Designing a minibinder for a hotdog fold thioesterase

The target is a hotdog fold thioesterase from Alphaproteobacteria.

Target sequence: MSRMPSLAEVNAFFEEAFPGSGARPVITGMREDEAVARLEAGPQHLRPGNYVSGPTQMSLADTVTYVAIFTRIGITPMTVTTSLNMTFLRPLIADVVIAKASLLTLGRTLAVAEVEIRGEDSARPASHAVVTYAIPRKD

Starting binder sequence: DDVEILGVITITDPDVKITAEITRSDGVYTVNIEAEIPDPDDEEIAREARKDFFLILFLLEYFINQ

Computed backbone of the complex, before any changes:
């Protein structure tokens, strides 16, 4: 029995739920407890010097964690972020940004993931996050 | 002194409080966002919390790139 949505289903969910952005991240990988998002950085993501902004990185960490949760319990729009702790290790200068979330724990009401964010051609992460979500109780 | 607090941003709605704290230690920046959500099972409260989370990310732009 499969409860994991397809990449197409997840990307369609984001298109419907958050319309009006052609430069939003695309979910490019999903497997049990794991999600990968890819962002082509555009003007709204960049600071002078073509640095990818901190808020862009934090938003990406939140989004990819959301998807990591979907790999285990399906698309659950009612989940909410209760904590995000982001450490900026080095400047991020890249045309394409990759974020990978890995679930550390998933309970009935709580999920915790860690996220690494890097440029597509860089082996070293630019930032790391721990993200915590509240999951609504099943009714 | 090992950790410097650079700023704190708080958004308070009737039922939700979200606080972001920006710190620096040895040249490494950390942002910690914590949300107090009394009833995350309540659909209206959860929606407010999500909206406020995106708002605080928008507000952080100034502090992170200064």
């Amino acid at each position: 029995m499969s409860r994991m949505p397809s990449l197409a289903e997840v990307n369609a969910f984001f298109e419907e739920a958050f319309p009006g952005s052609g430069a939003r991240p695309v979910i490019t990988g999903m497997r049990e407890d794991e999600a990968v998002a890819r962002l082509e950085a555009g003007p709204q993501h960049l600071r002078p010097g073509n640095y990818v902004s901190g808020p862009t990185q934090m938003s990406l960490a939140d989004t990819v964690t959301y998807v990591a949760i979907f790999t285990r319990i399906g698309i659950t729009p009612m989940t909410v972020t209760t904590s995000l702790n982001m450490t900026f290790l080095r400047p991020l200068i890249a045309d394409v940004v990759i974020a990978k979330a890995s679930l550390l724990t998933l309970g009935r009401t709580l999920a915790v993931a860690e996220v690494e964010i890097r440029g597509e051609d860089s082996a070293r992460p630019a930032s790391h996050a721990v993200v915590t979500y509240a999951i609504p109780r099943k009714d | 002194d090992d950790v410097e607090i650079l700023g704190v941003i708080t958004i308070t709605d009737p039922d939700v409080k979200i606080t972001a704290e920006i710190t620096r230690s040895d040249g490494v920046y950390t942002v910690n966002i914590e949300a107090e959500i009394p009833d995350p099972d309540d659909e209206e409260i959860a929606r407010e919390a999500r909206k406020d989370f995106f708002l605080i990310l928008f507000l952080l732009e100034y502090f992170i790139n200064q």

All structures and changes in binding described here are computational predictions, and none has been checked by experiment.

Trial 1. Q: With the starting binder as the baseline, what do the mutations I33L+F53M do? A: They are predicted to diminish binding greatly and are dropped. On the binder's third strand, Leu33 adds packing against target Met58 and Leu84. In its helix, however, Phe53 lies against target Asp62, Thr81 and Leu84, whereas Met53 reaches only Thr81. The ring probably fills this site better.

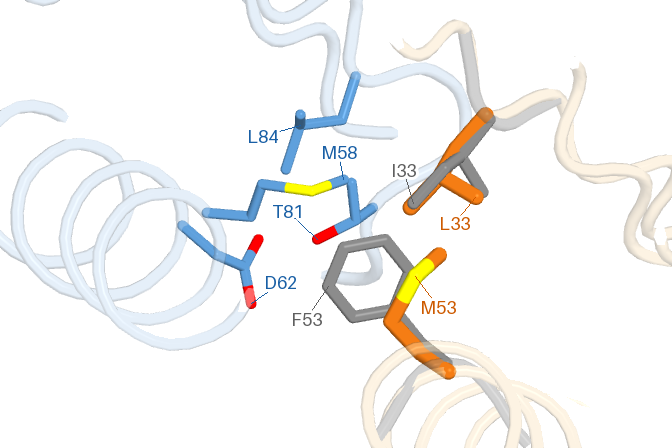
I33L+F53M, with old side chains gray, new ones orange, and target Met58, Asp62, Thr81 and Leu84 blue. These views use one predicted model apiece and draw its polar contacts as dashes; a bond that most other predictions lack is treated as absent in the text.

Trial 2. Q: How does T30I+E43L fare? A: It is predicted to be deleterious. Strand residue Ile30 rests on target Thr87, which threonine only grazes, and helix residue Leu43 meets target Met78 as glutamate does. Elsewhere, binder Ile64 loses target Pro55, which may outweigh the added packing.

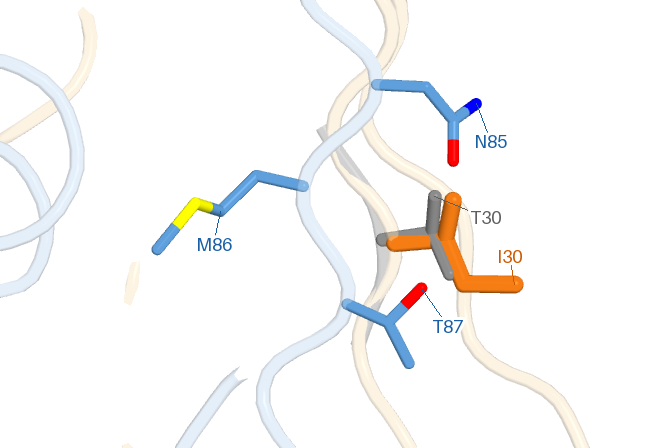
T30I beside target Asn85, Met86 and Thr87.

Trial 3. Q: What happens with I33L+A46S? A: Predicted binding diminishes. Leu33 keeps the backbone hydrogen bond to target Leu84 and adds packing there, while helix residue Ser46, like alanine, only brushes target Met78 and Val80. These contacts do not explain the decline.

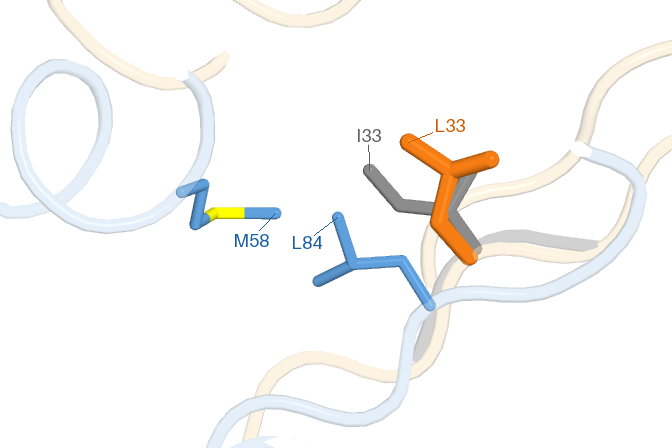
I33L beside target Met58 and Leu84.

Trial 4. Q: What is the effect of T30L+F53I? A: The pair is predicted to be strongly deleterious. No reliable bound structure emerges, so the new contacts are unknown. Thr30 hardly engages the target, making removal of the well-packed Phe53 ring the likelier cause.

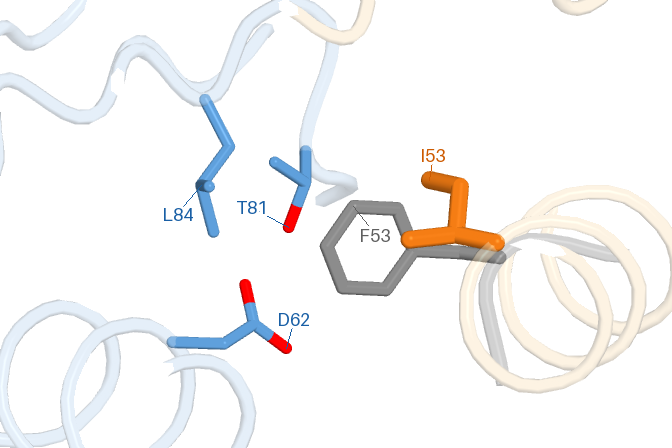
F53I with target Asp62, Thr81 and Leu84.

Trial 5. Q: How does E34K+L60F compare with the baseline? A: It is predicted to diminish binding. In the helix, Phe60 keeps target Met58 and also reaches Pro55, but binder Ile64 loses that proline. On the strand, Lys34 gives up the hydrogen bond to target Ser83, and binder Asn32 loses its bond to target Asn85. The larger side chain apparently cannot repay these losses.

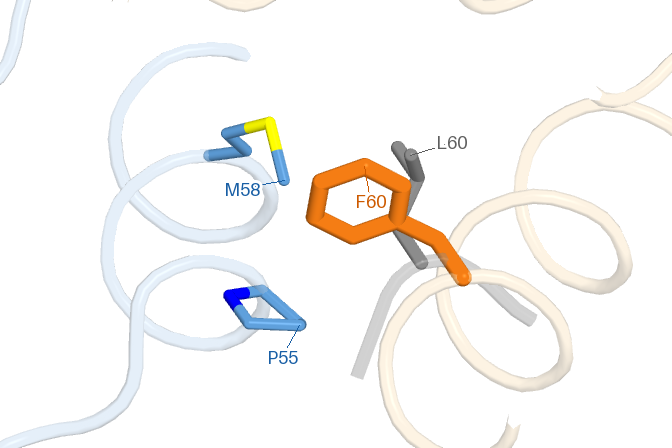
L60F beside target Pro55 and Met58.

Trial 6. Q: What does I64F+N65T do at the end of the binder's helix? A: It is predicted to be neutral, so the baseline stays. Phe64 retains packing on target Pro55 and adds a backbone hydrogen bond to target Arg47, which either residue at 65 only skims. Binder Arg50 loses its bond to target Pro77, possibly cancelling the gain.

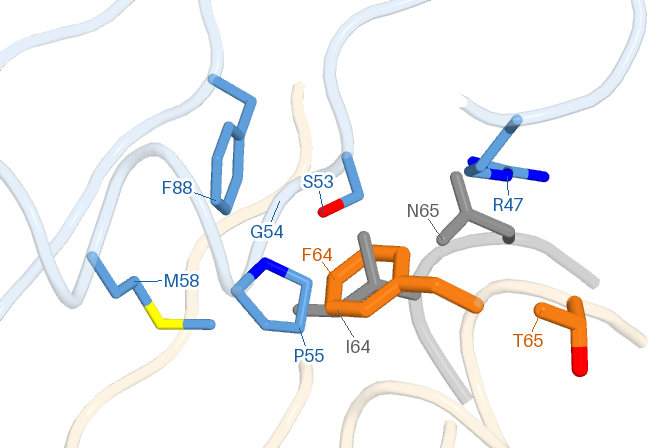
I64F+N65T near target Arg47, Gly54 and Pro55.

Trial 7. Q: What follows from A46W+N65Y? A: Binding is predicted to diminish sharply, and the binder cannot be placed with confidence. Ala46 sits close to target Met78 and Val80, so tryptophan may be too bulky there, although Tyr65 could also contribute.

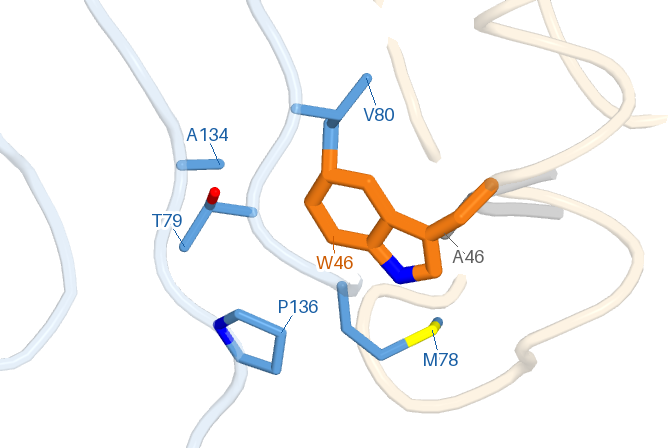
A46W near target Met78, Val80 and Pro136.

Trial 8. Q: How does E34Q+F53Y turn out? A: The prediction is deleterious. Gln34 preserves the bond to target Ser83. Tyr53 gains a hydrogen bond to target Asp62 but leaves Leu84, while binder Arg50 switches backbone partners and Asn32 loses its bond to target Asn85. The hydroxyl may draw the ring away from useful nonpolar packing.

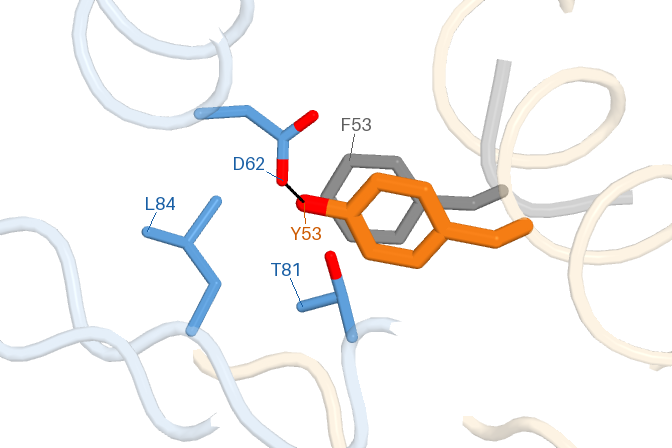
F53Y with target Asp62, Thr81 and Leu84.

Trial 9. Q: What about V31I+I37H? A: These mutations are predicted to diminish binding. Strand residue Ile31 packs against target Met58 and Phe88 just as valine does. In the binder's loop, His37 loses isoleucine's hydrophobic contact with target Val80, a plausible cause despite new packing elsewhere.

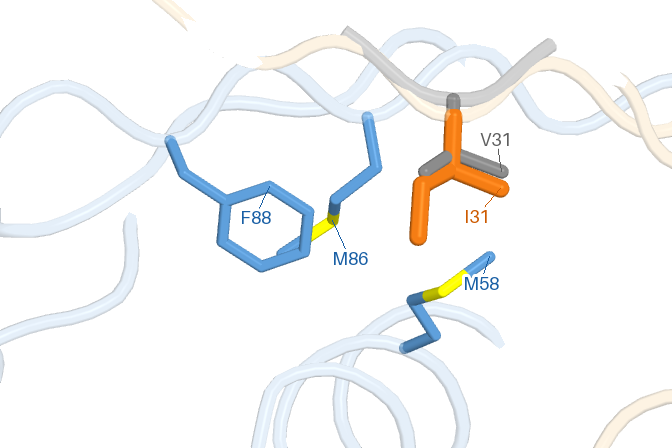
V31I beside target Met58, Met86 and Phe88.

Trial 10. Q: What is the effect of Y29N+E61Q? A: The pair is predicted to boost binding and joins the baseline. Strand residue Asn29 keeps the backbone hydrogen bond with target Phe88 without tyrosine's packing, and helix residue Gln61 sits more loosely against target Pro55 than glutamate does. Binder Arg50 also loses its bond to target Thr79. The contacts leave the improvement unexplained.

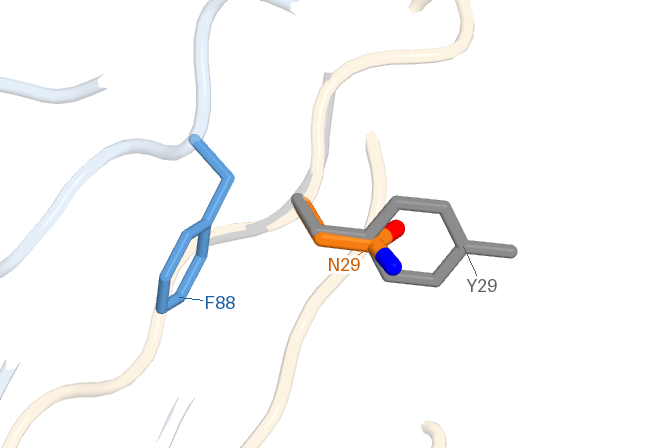
Y29N beside target Phe88.

Trial 11. Q: How does I33V+F54Y fare? A: It is predicted to be neutral and is not kept. Val33 holds the same backbone bond to target Leu84, an interaction that needs no particular side chain. Helix residue 54 trades packing on target Phe18 for packing on Ser59 and a hydrogen bond to Asp62, seemingly an even exchange.

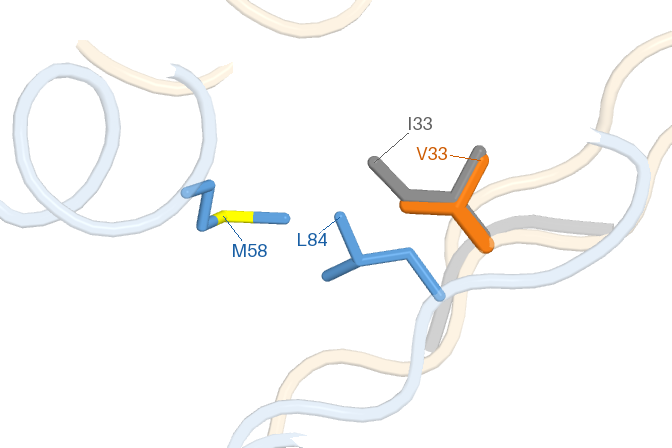
I33V near target Met58 and Leu84.

Trial 12. Q: What happens with A46V+R50K in the helix? A: The change is predicted to be beneficial, and both mutations enter the baseline. Val46 settles against target Met78 and Val80, which alanine scarcely reaches. Lys50 bonds to the backbone of target Thr79, replacing arginine's contacts with Pro77 and Val80. Filling the hydrophobic gap may outweigh lost contacts with target Pro136 and Arg47, though neither mutation is tested alone.

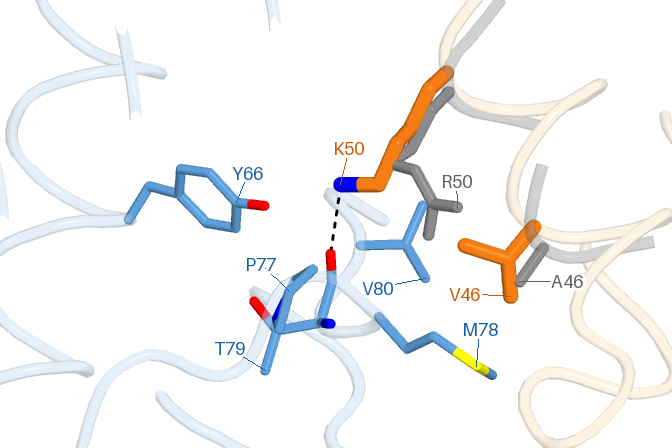
A46V+R50K near target Pro77, Met78, Thr79 and Val80.

Trial 13. Q: What does E34H+A35R do on the strand? A: It is predicted to diminish binding greatly. Arg35 keeps alanine's contacts with target Thr82 and adds a bond to the Thr81 backbone, but His34 loses the bond to target Ser83. Binder Asn32 and Phe53 also part from target Asn85 and Leu84, respectively, suggesting that the bulkier pair disturbs the fit.

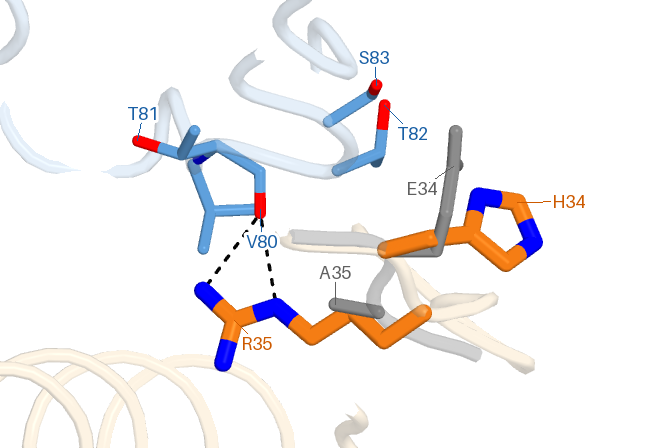
E34H+A35R beside target Thr81, Thr82 and Ser83.

Trial 14. Q: How does E34D+F54L compare? A: Predicted binding is essentially unchanged, and the baseline stands. The shorter Asp34 still hydrogen-bonds to target Ser83, and neither phenylalanine nor leucine at 54 has a lasting target contact in this background.

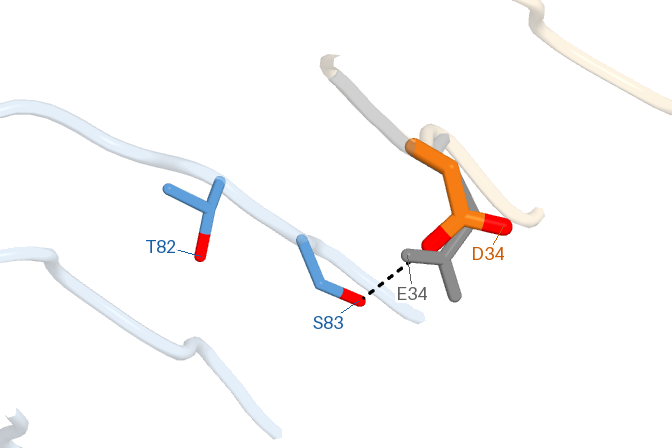
E34D beside target Thr82 and Ser83.

Trial 15. Q: What follows from V46Q+Q61R? A: A strongly deleterious effect is predicted. Gln46 retains valine's packing and bonds to the backbone of target Met78, while Arg61 bonds to that of target Gln44 and leans on Pro55. Among other shifts, binder Glu43 and Asp41 lose packing on target Met78 and Arg137. The contacts give no clear explanation, though placing a polar amide on a hydrophobic patch may be costly.

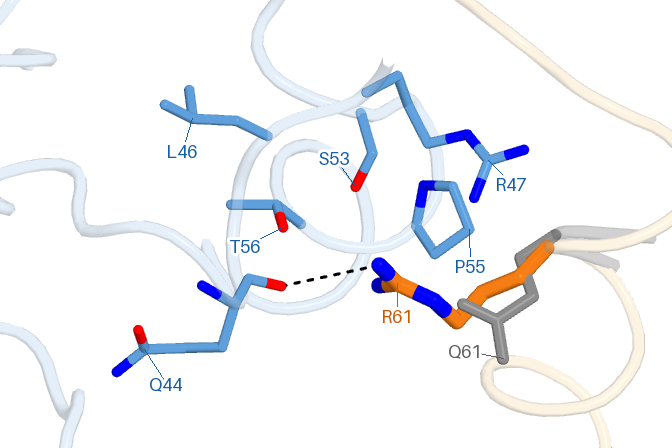
Q61R near target Gln44, Arg47 and Pro55.

Trial 16. Q: How does V31E+E43L turn out? A: It is predicted to diminish binding severely, with no dependable model of the complex. Val31 lies against target Met58 and Phe88, where burying a carboxylate is probably unfavorable. E43L also appears in the deleterious pair of trial 2 and may share responsibility.

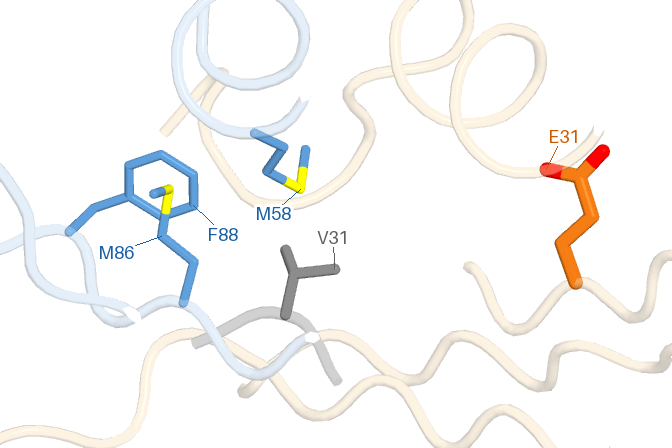
V31E laid onto the baseline's pose, with target Met58, Met86 and Phe88.

Trial 17. Q: What about N29W+Q61F? A: The pair is predicted to be deleterious. Trp29 adds packing on target Phe88, and Phe61 on target Ser53 and Pro55, while binder Asp41 stops packing against target Arg137. As in trial 10, more contact at these positions goes with weaker predicted binding, for reasons that remain unclear.

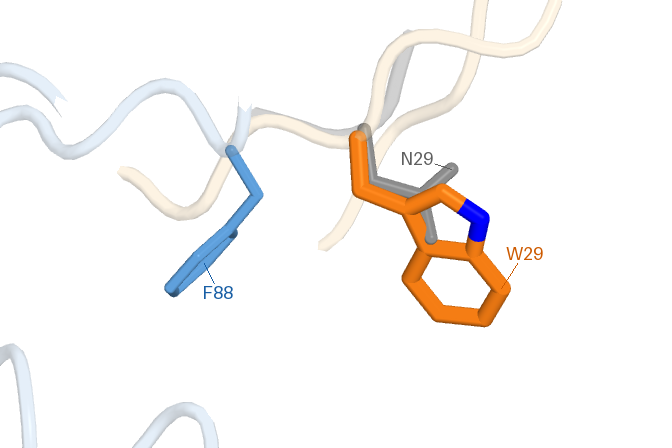
N29W beside target Phe88.

Trial 18. Q: What does F53K+I64Y do? A: It is predicted to diminish binding. Lys53 forms a salt bridge with target Asp62 and a hydrogen bond to Thr81 but abandons Leu84. Tyr64 loses isoleucine's hold on target Gly54 and Pro55. The polar gains apparently do not replace the lost packing.

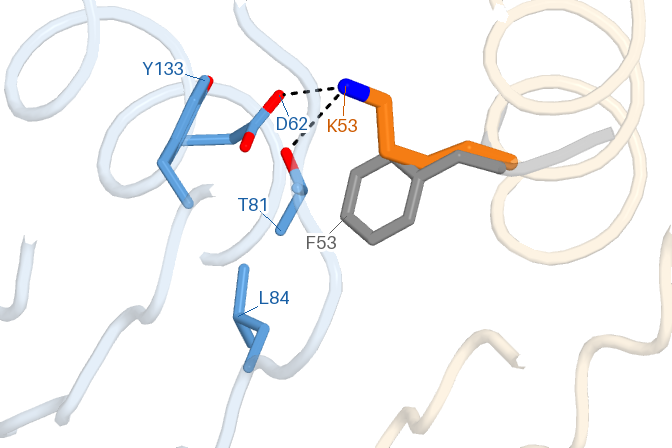
F53K with target Asp62, Thr81, Leu84 and Tyr133.

The best design is the baseline from trial 12. It carries Y29N+A46V+R50K+E61Q and is predicted to bind far better than the start, with a confidently modelled interface.

Final binder sequence: DDVEILGVITITDPDVKITAEITRSDGVNTVNIEAEIPDPDDEEIVREAKKDFFLILFLLQYFINQ

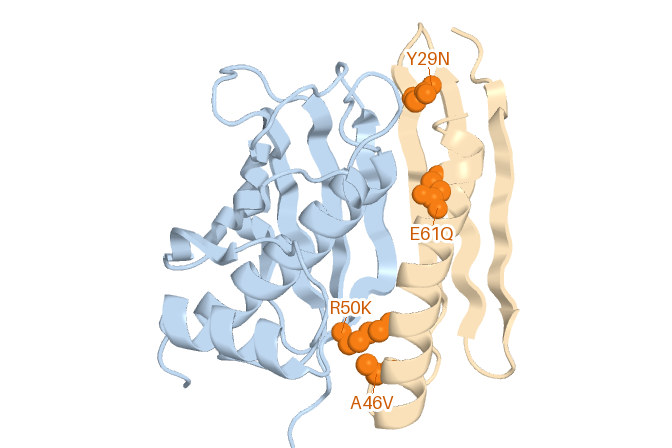
The final complex, with the target pale blue, the binder pale orange and the mutated side chains as orange spheres.

The predictions favor a binder strand whose residues 29, 31, 33 and 35 pair through their backbones with target Phe88, Met86, Leu84 and Thr82. Along it, they favor a compact hydrophobic residue at 31, a small one at 35, and hydrogen-bonding side chains at 32 and 34 for target Asn85 and Ser83. In the following loop, binder Ile37, Pro40 and Asp41 meet target Val80, Ala134 and Arg137.

In the binder's helix, they favor Val46 together with Lys50 beside target Met78 to Val80, and Phe53 reaching target Leu84. Every replacement of Phe53 fares worse, though each comes with another mutation. Nonpolar Leu57, Leu60 and Ile64 cover the target helix around Pro55 and Met58. Modest, uncharged polar residues are preferred as a pair at binder positions 29 and 61.

As far as paired mutations can show, the things to avoid are charge at 31, great bulk at 35 or 46, polar residues at 37 or 46, and new hydrogen bonds bought at the cost of hydrophobic packing.